# Fitting a nanobody to a helix-turn-helix domain

The surface this nanobody covers centres on a helix rich in alanine and leucine, and extends to the neighbouring loops and the end of another helix. It belongs to the helix-turn-helix domain of a predicted DNA-binding transcriptional regulator from Gammaproteobacteria. All structures and binding outcomes here are computed predictions, with nothing measured in the lab.

The target sequence: MNTIGKKIREIRKQRGLTQEQLAAACCLLGFDLSRSTLAKVESQNRQVTDYEIRYFAQALKVSEGDFFINSEQK

The starting nanobody: EVQLVESGGGLVQPGGSLTLSCAASGFTDSDSGQAWYRQAPGKKRELVAAILFFNGIVYMDSVKGRFTISRDNAKNSVYLQMNSLRAEDTAVYYCARSSPRYPSSLSWGQGTLVTVSS

Folding the sequences together gives this model.
Amino acid sequence: MNTIGKKIREIRKQRGLTQEQLAAACCLLGFDLSRSTLAKVESQNRQVTDYEIRYFAQALKVSEGDFFINSEQK
Amino acid sequence: EVQLVESGGGLVQPGGSLTLSCAASGFTDSDSGQAWYRQAPGKKRELVAAILFFNGIVYMDSVKGRFTISRDNAKNSVYLQMNSLRAEDTAVYYCARSSPRYPSSLSWGQGTLVTVSS
Repeated sequence: MNTIGKKIREIRKQRGLTQEQLAAACCLLGFDLSRSTLAKVESQNRQVTDYEIRYFAQALKVSEGDFFINSEQK
Repeated sequence: EVQLVESGGGLVQPGGSLTLSCAASGFTDSDSGQAWYRQAPGKKRELVAAILFFNGIVYMDSVKGRFTISRDNAKNSVYLQMNSLRAEDTAVYYCARSSPRYPSSLSWGQGTLVTVSS
């Protein structure tokens, strides 16, 4: 199960970013990501690798720990 | 119709400085970011620095403290100030731009060569 995807969506919405904007930021940083693939990540229909988490953290201006702390449940 | 044009490359000695410029034209969105990539002979193109549309800035570790990315929205231009240059910084430097309308499709410039050699 991809619990990171839910957290990505939460942070993206907190930043006021569309899925297109986040995907564009990731692509600029070297992570080739479409809006549709991001939608699958956020809806937990696609796994997120450790490499991909780093790109999301950079694009969303958070630490990688912000994803793992919230994923630990709890 | 969309173009990115790099300039400012050249031959410099180790420890020297250069300023690279990237002028963009034909783009209509205001929420795109720009980045500098470089490719040394025989190596893959790698990210050097990026400035995100919401002003987030990213540097690769080896250039932190030596390179500075900046943007002038009035001139639709992005710059890379490169200081304390080293031989390993020798590469073709490319400007790249992303767009939320086509996020998986970066626009690229033609590149500008930077050679650091004594």

Residues are numbered sequentially along each chain, not by an antibody scheme. At the start, the binder's CDR1 loop meets target Q21 and L28, CDR2 reaches from target L17 across to Q58, and CDR3 lies along the helix between target E20 and L28. From the framework, Y37 hydrogen-bonds to the backbone of target L28 and G30, and L47 rests on target L29. Each trial modifies the running best and is compared with it.

1. What does G56→N do in CDR2? The design ranks higher and becomes the running best. Glycine only grazes target K61, whereas asparagine packs against it and hydrogen-bonds to the backbone of target Q58 and A59. A small amide suits the exposed backbone at a helix end, which probably explains the gain. Nearby, binder L52, F53 and F54 pick up contacts with target L28, A25 and R15, respectively.

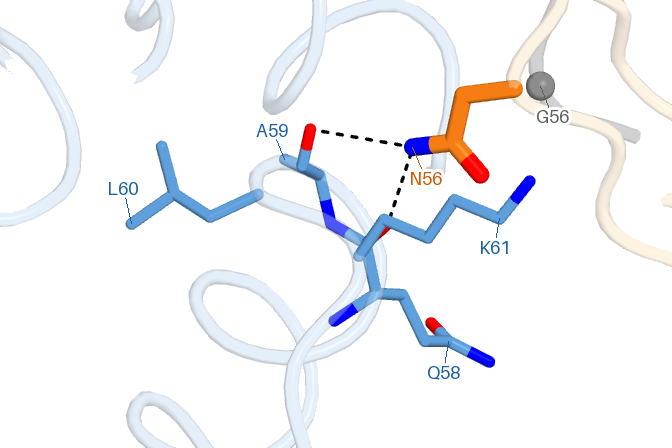
G56→N beside target Q58, A59, L60 and K61, with the old residue in gray, the new one in orange and the target in blue. Dashes in these pictures mark polar contacts in a single prediction; the text counts only contacts that most of the models share.

2. How does V58→F, further along CDR2, fare? It is predicted to be very harmful and is dropped. Valine sits against target L29 and Q58, but with phenylalanine the nanobody cannot be placed reliably on the target. Both side chains are hydrophobic, so the likely trouble is the bulk of a rigid ring.

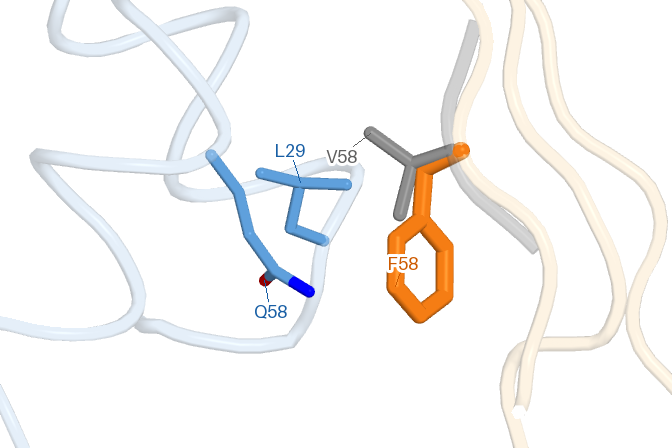
V58→F, laid onto the earlier design's pose, with target L29 and Q58.

3. What happens when F54→G and N56→R in CDR2 join P100→A in CDR3? The modelled interface deteriorates, so the running best stands. Glycine gives up the phenylalanine's packing against target R15 and L17. Arginine still touches target K61, but loses the asparagine's backbone hydrogen bonds and brings its positive charge close to target R15. Alanine keeps the proline's contacts with target E20 and Q21, making the CDR2 replacements the likelier causes.

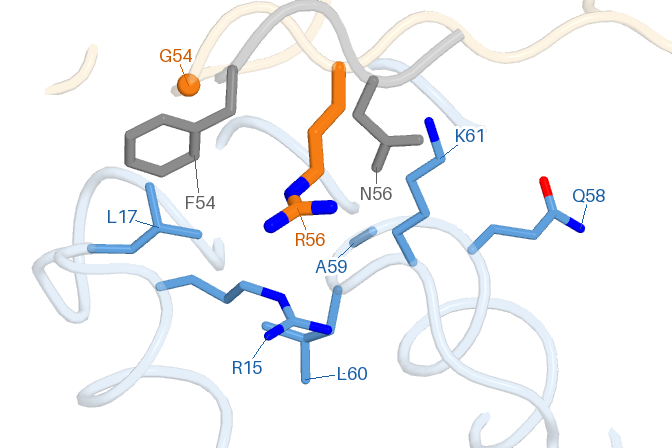
N56→R and F54→G near target R15, L17 and Q58 through K61.

4. What about A35→F, F54→L and P100→Y, one in each CDR? This variant ranks far lower and is set aside. In the running best, A35 touches target L28, F54 covers target R15 and L17, and P100 meets target E20 and Q21. The variant has no dependable pose in which to read new contacts. Crowding by the new rings is plausible, but no single replacement can be blamed.

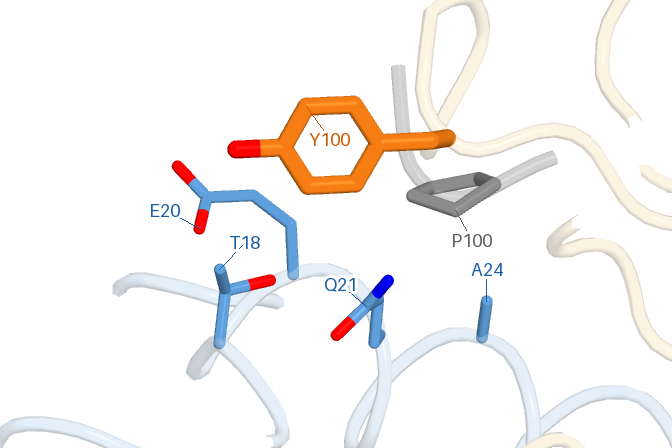
P100→Y, superimposed on the earlier pose, with target T18, E20, Q21 and A24.

5. How does the design respond to V58→Q? Its rank is about the same, and valine stays. Glutamine preserves the packing against target L29 and Q58 and adds a hydrogen bond to the latter's backbone, while binder D31 loses its bond to target Q21. The position seems to accommodate a flexible polar chain much more easily than an aromatic ring.

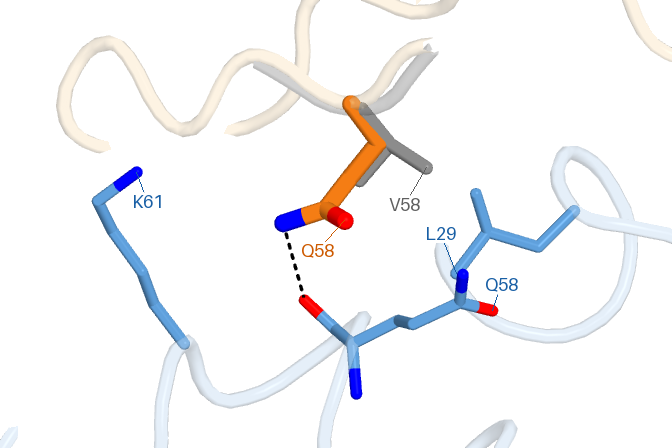
V58→Q with target L29, Q58 and K61.

6. What comes of combining L52→T and F54→G in CDR2 with S98→F in CDR3? The result is expected to be a far weaker binder and is not kept. Beforehand, L52 lies against target A25, L28 and L29, F54 against target R15 and L17, and S98 against target A24 and L28. Afterwards, the binder's placement is uncertain. Stripping hydrophobic surface from CDR2 could be responsible, as could forcing a ring against the helix.

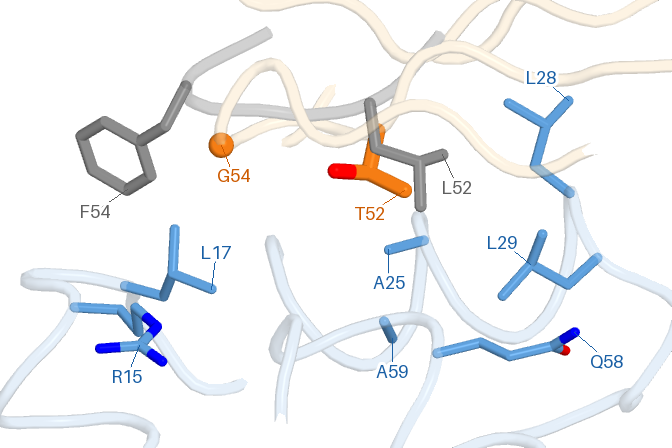
L52→T and F54→G, laid onto the earlier pose, with target residues including R15, L17, A25, L28 and L29.

7. What is the effect of S104→N in CDR3? It is predicted to be harmless but no real help, so serine remains. Serine only brushes target C27 and D32. Asparagine hydrogen-bonds to target D32 and the backbone of target L33, and rests against target S34. These bonds may do little more than replace those the same groups would make with water.

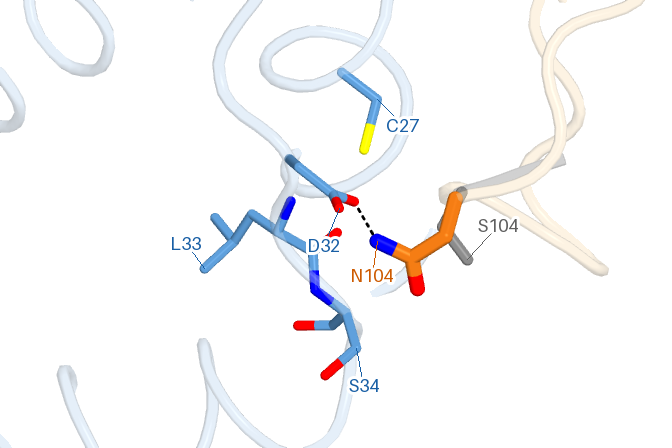
S104→N beside target C27, D32, L33 and S34.

8. Where does S98→T leave the design? It ranks about level with the running best and is not carried forward. Threonine sits against target A24 and L28 just as serine does. There is apparently room for an extra methyl group on this hydrophobic patch, though adding it brings no clear benefit.

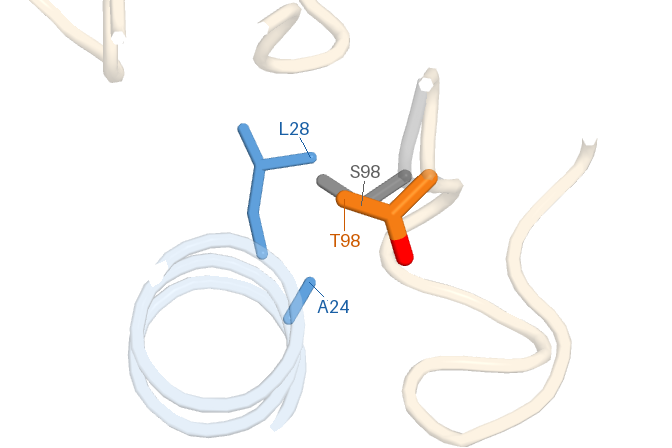
S98→T against target A24 and L28.

9. How do A35→I, V58→F and P103→L work together? The modelled interface deteriorates sharply, and the variant is discarded. Originally, A35 contacts target L28, V58 contacts target L29 and Q58, and P103 in CDR3 contacts target A23 and A24. No trustworthy arrangement emerges for their larger successors. Since V58→F is very harmful by itself in trial 2, this says little about the other replacements.

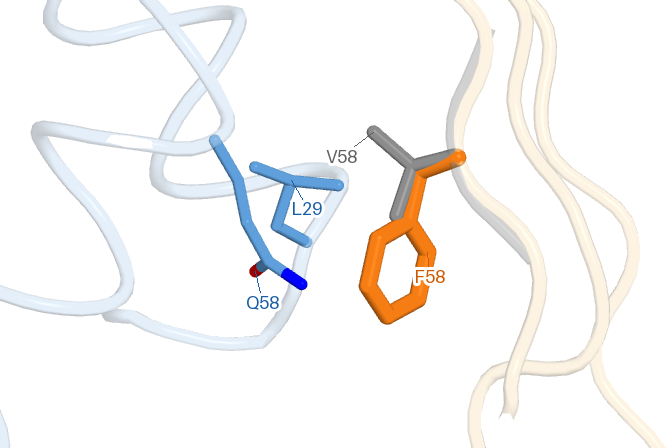
V58→F, overlaid on the earlier pose, next to target L29 and Q58.

10. What does P103→D do on its own? The ranking hardly moves, and proline is retained. Proline rests on target A23 and A24, while aspartate makes no consistent contact with the target. The bond from binder D31 to target Q21 also disappears. Neither interaction appears essential, and the new charge can presumably stay in water.

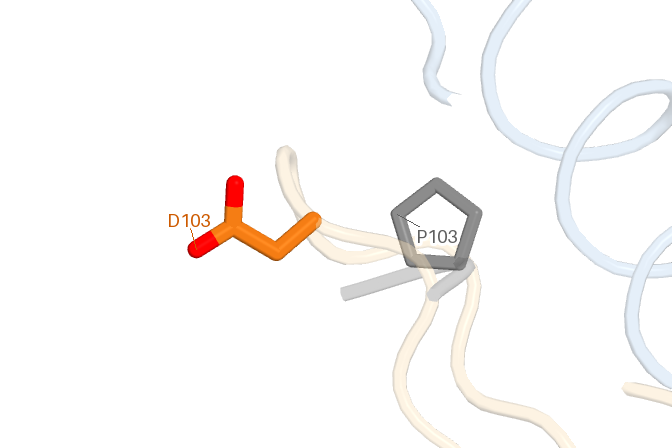
P103→D, with the old binder laid onto the new pose and no target residue near enough to draw.

11. What follows from Q34→Y and A35→L in CDR1, together with N56→E? The design is predicted to bind far more weakly, leaving the running best unchanged. Q34 only skims target L28, A35 packs against it, and N56 bonds to the backbone of target Q58 and A59. The variant's contacts cannot be assigned with confidence. Every enlargement of A35 so far accompanies a large drop, which suggests tight space, although other replacements always come with it.

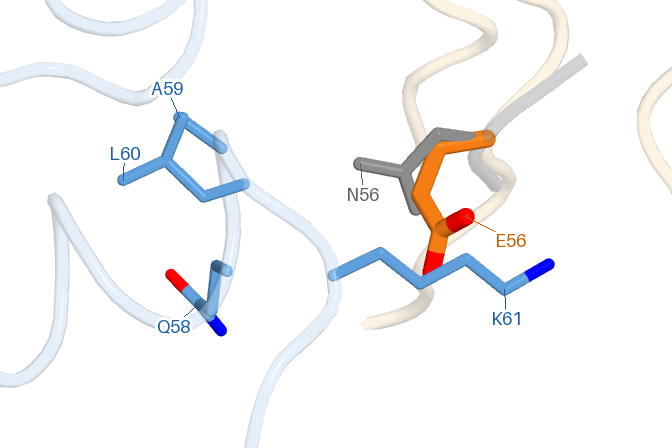
N56→E, placed on the earlier pose, with target Q58, A59, L60 and K61.

12. How does S104→R compare with the running best? It is predicted to be helpful and is carried forward. Where serine scarcely reaches target C27 and D32, arginine forms a salt bridge with that aspartate and lies along target C27, L33 and S34. The gain comes despite binder D31, L52 and F53 losing contacts with target Q21, L28 and A25, respectively. Asparagine reaches the same loop without benefit, so positive charge and longer reach probably make the difference.

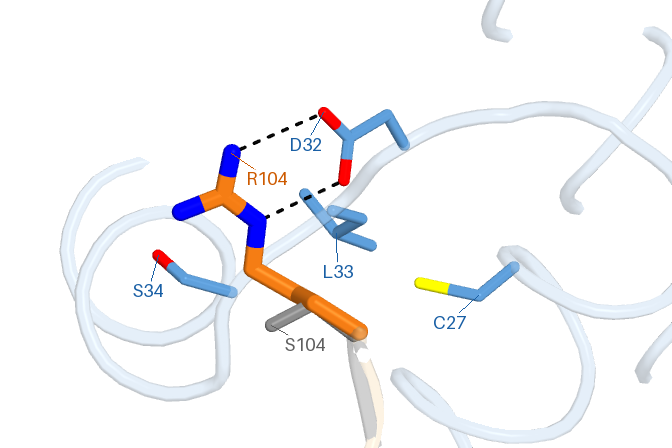
S104→R beside target C27, D32, L33 and S34.

13. What happens with P100→A alone? Predicted binding is essentially unchanged, and proline stays. Alanine meets target E20 and Q21 as proline does, and binder P103 gains a contact with target E20. The proline ring seems dispensable, which supports the idea that the drop in trial 3 comes from CDR2.

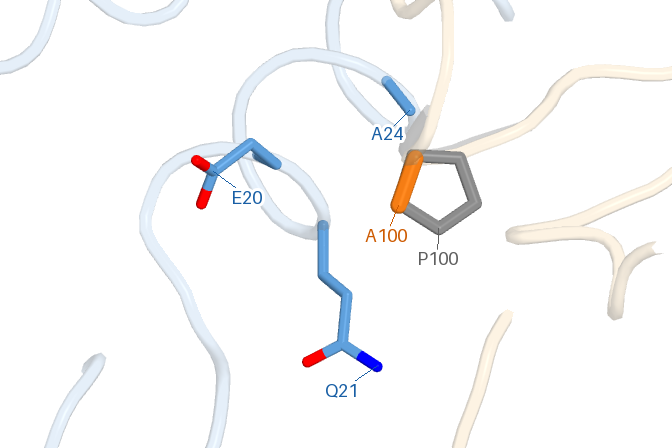
P100→A with target E20, Q21 and A24.

14. What does L106→D bring to CDR3? The variant ranks far lower and is rejected. Leucine covers target C27 and L28, and with aspartate no convincing complex is predicted. The replacement probably both removes hydrophobic packing and puts a charge against a nonpolar surface. Compare position 103, where aspartate is tolerated: the cost of a charge depends on its surroundings.

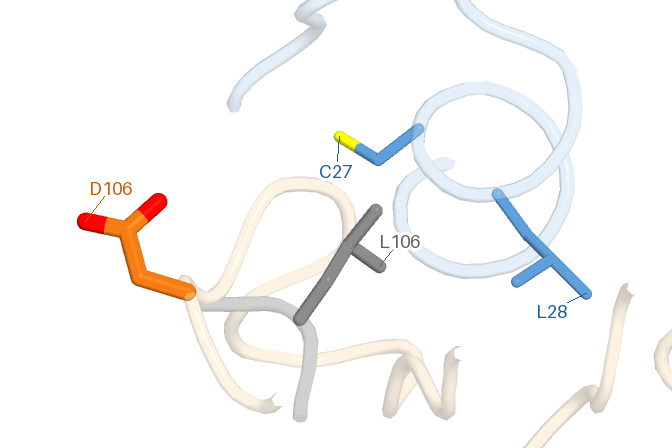
L106→D, laid onto the earlier pose, with target C27 and L28.

15. How do Q34→N, F54→L and S98→V fare as a set? The design is predicted to bind more tightly and becomes the running best. Position 34 still only grazes target L28. Leucine keeps the phenylalanine's contacts with target R15 and L17 and also reaches target L60 and K61. Valine gives up a hydrogen bond that serine currently makes to the backbone of target A24, but still packs against that residue and target L28. Elsewhere, binder D31 regains its bond to target Q21, F53 trades target L17 for A24 and A25, and binder N56 loses its bond to target A59. A better hydrophobic fit is plausible, though the credit cannot be divided.

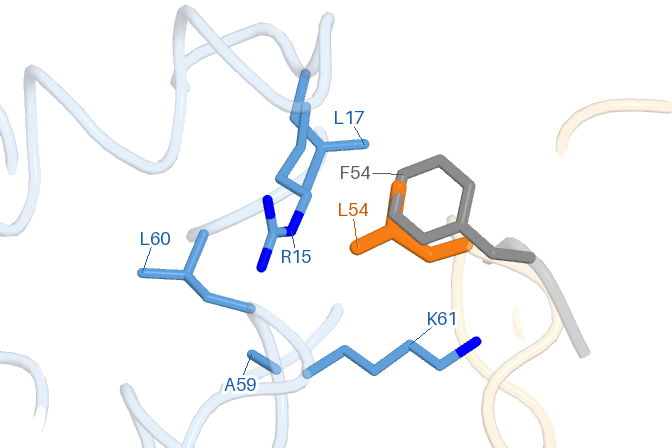
F54→L among target R15, L17, A59, L60 and K61.

16. What is the result of N56→Y, V98→N and P100→H? This variant is expected to be a weaker binder, so the running best holds. Tyrosine keeps the contact with target K61 and adds target R15, but loses the bond to the backbone of target Q58. N98 still touches target L28 and swaps packing on target A24 for a backbone hydrogen bond. Histidine, like proline, meets target E20 and Q21. The backbone of binder I57 gains a bond to target K61, while L54 loses target R15 and L60, and binder P103 loses target E20. Disturbed packing may outweigh the new bonds, but no replacement is isolated.

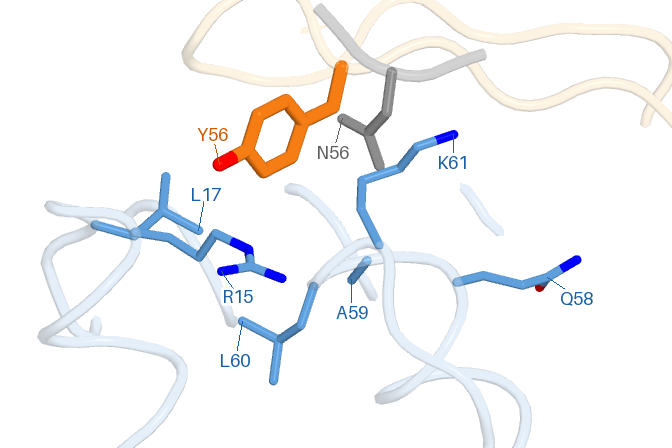
N56→Y near target R15, L17 and Q58 through K61.

The overall best is the design from trial 15. It carries Q34→N, F54→L, G56→N, S98→V and S104→R, ranks far higher than the start, and has a confidently predicted interface.

Its sequence: EVQLVESGGGLVQPGGSLTLSCAASGFTDSDSGNAWYRQAPGKKRELVAAILFLNNIVYMDSVKGRFTISRDNAKNSVYLQMNSLRAEDTAVYYCARVSPRYPRSLSWGQGTLVTVSS

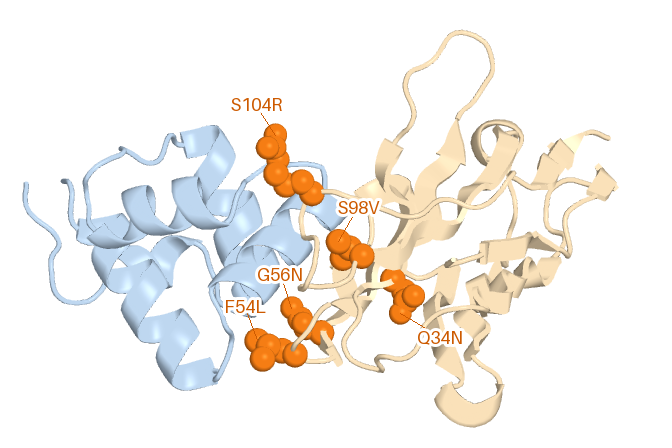
The whole final complex, with the target in pale blue, the binder in pale orange and the side chains that differ from the start as orange spheres.

For this target, the predictions favor compact hydrophobic cover over the helix face formed by A24, A25, C27, L28 and L29. Binder A35, L47, L52, F53, V58, V98 and L106 supply it, with Y37 bonding to the adjacent backbone. At the edges, they favor asparagine at 56 for the backbone around target Q58, and arginine at 104 for target D32, each helpful on its own. Leucine at 54 and valine at 98 look suitable, but are supported only as a set with asparagine at 34. Positions 100 and 103 are more forgiving, accepting alanine and aspartate, respectively.

The predictions argue most clearly against phenylalanine at 58 and aspartate at 106. Combined replacements also cast doubt on enlarging A35, cutting 54 down to glycine, putting a ring at 98, or placing large or charged residues at 56. An extra hydrogen bond alone does not ensure a higher rank: the predictions favor side chains that match their patch of the target in size and charge.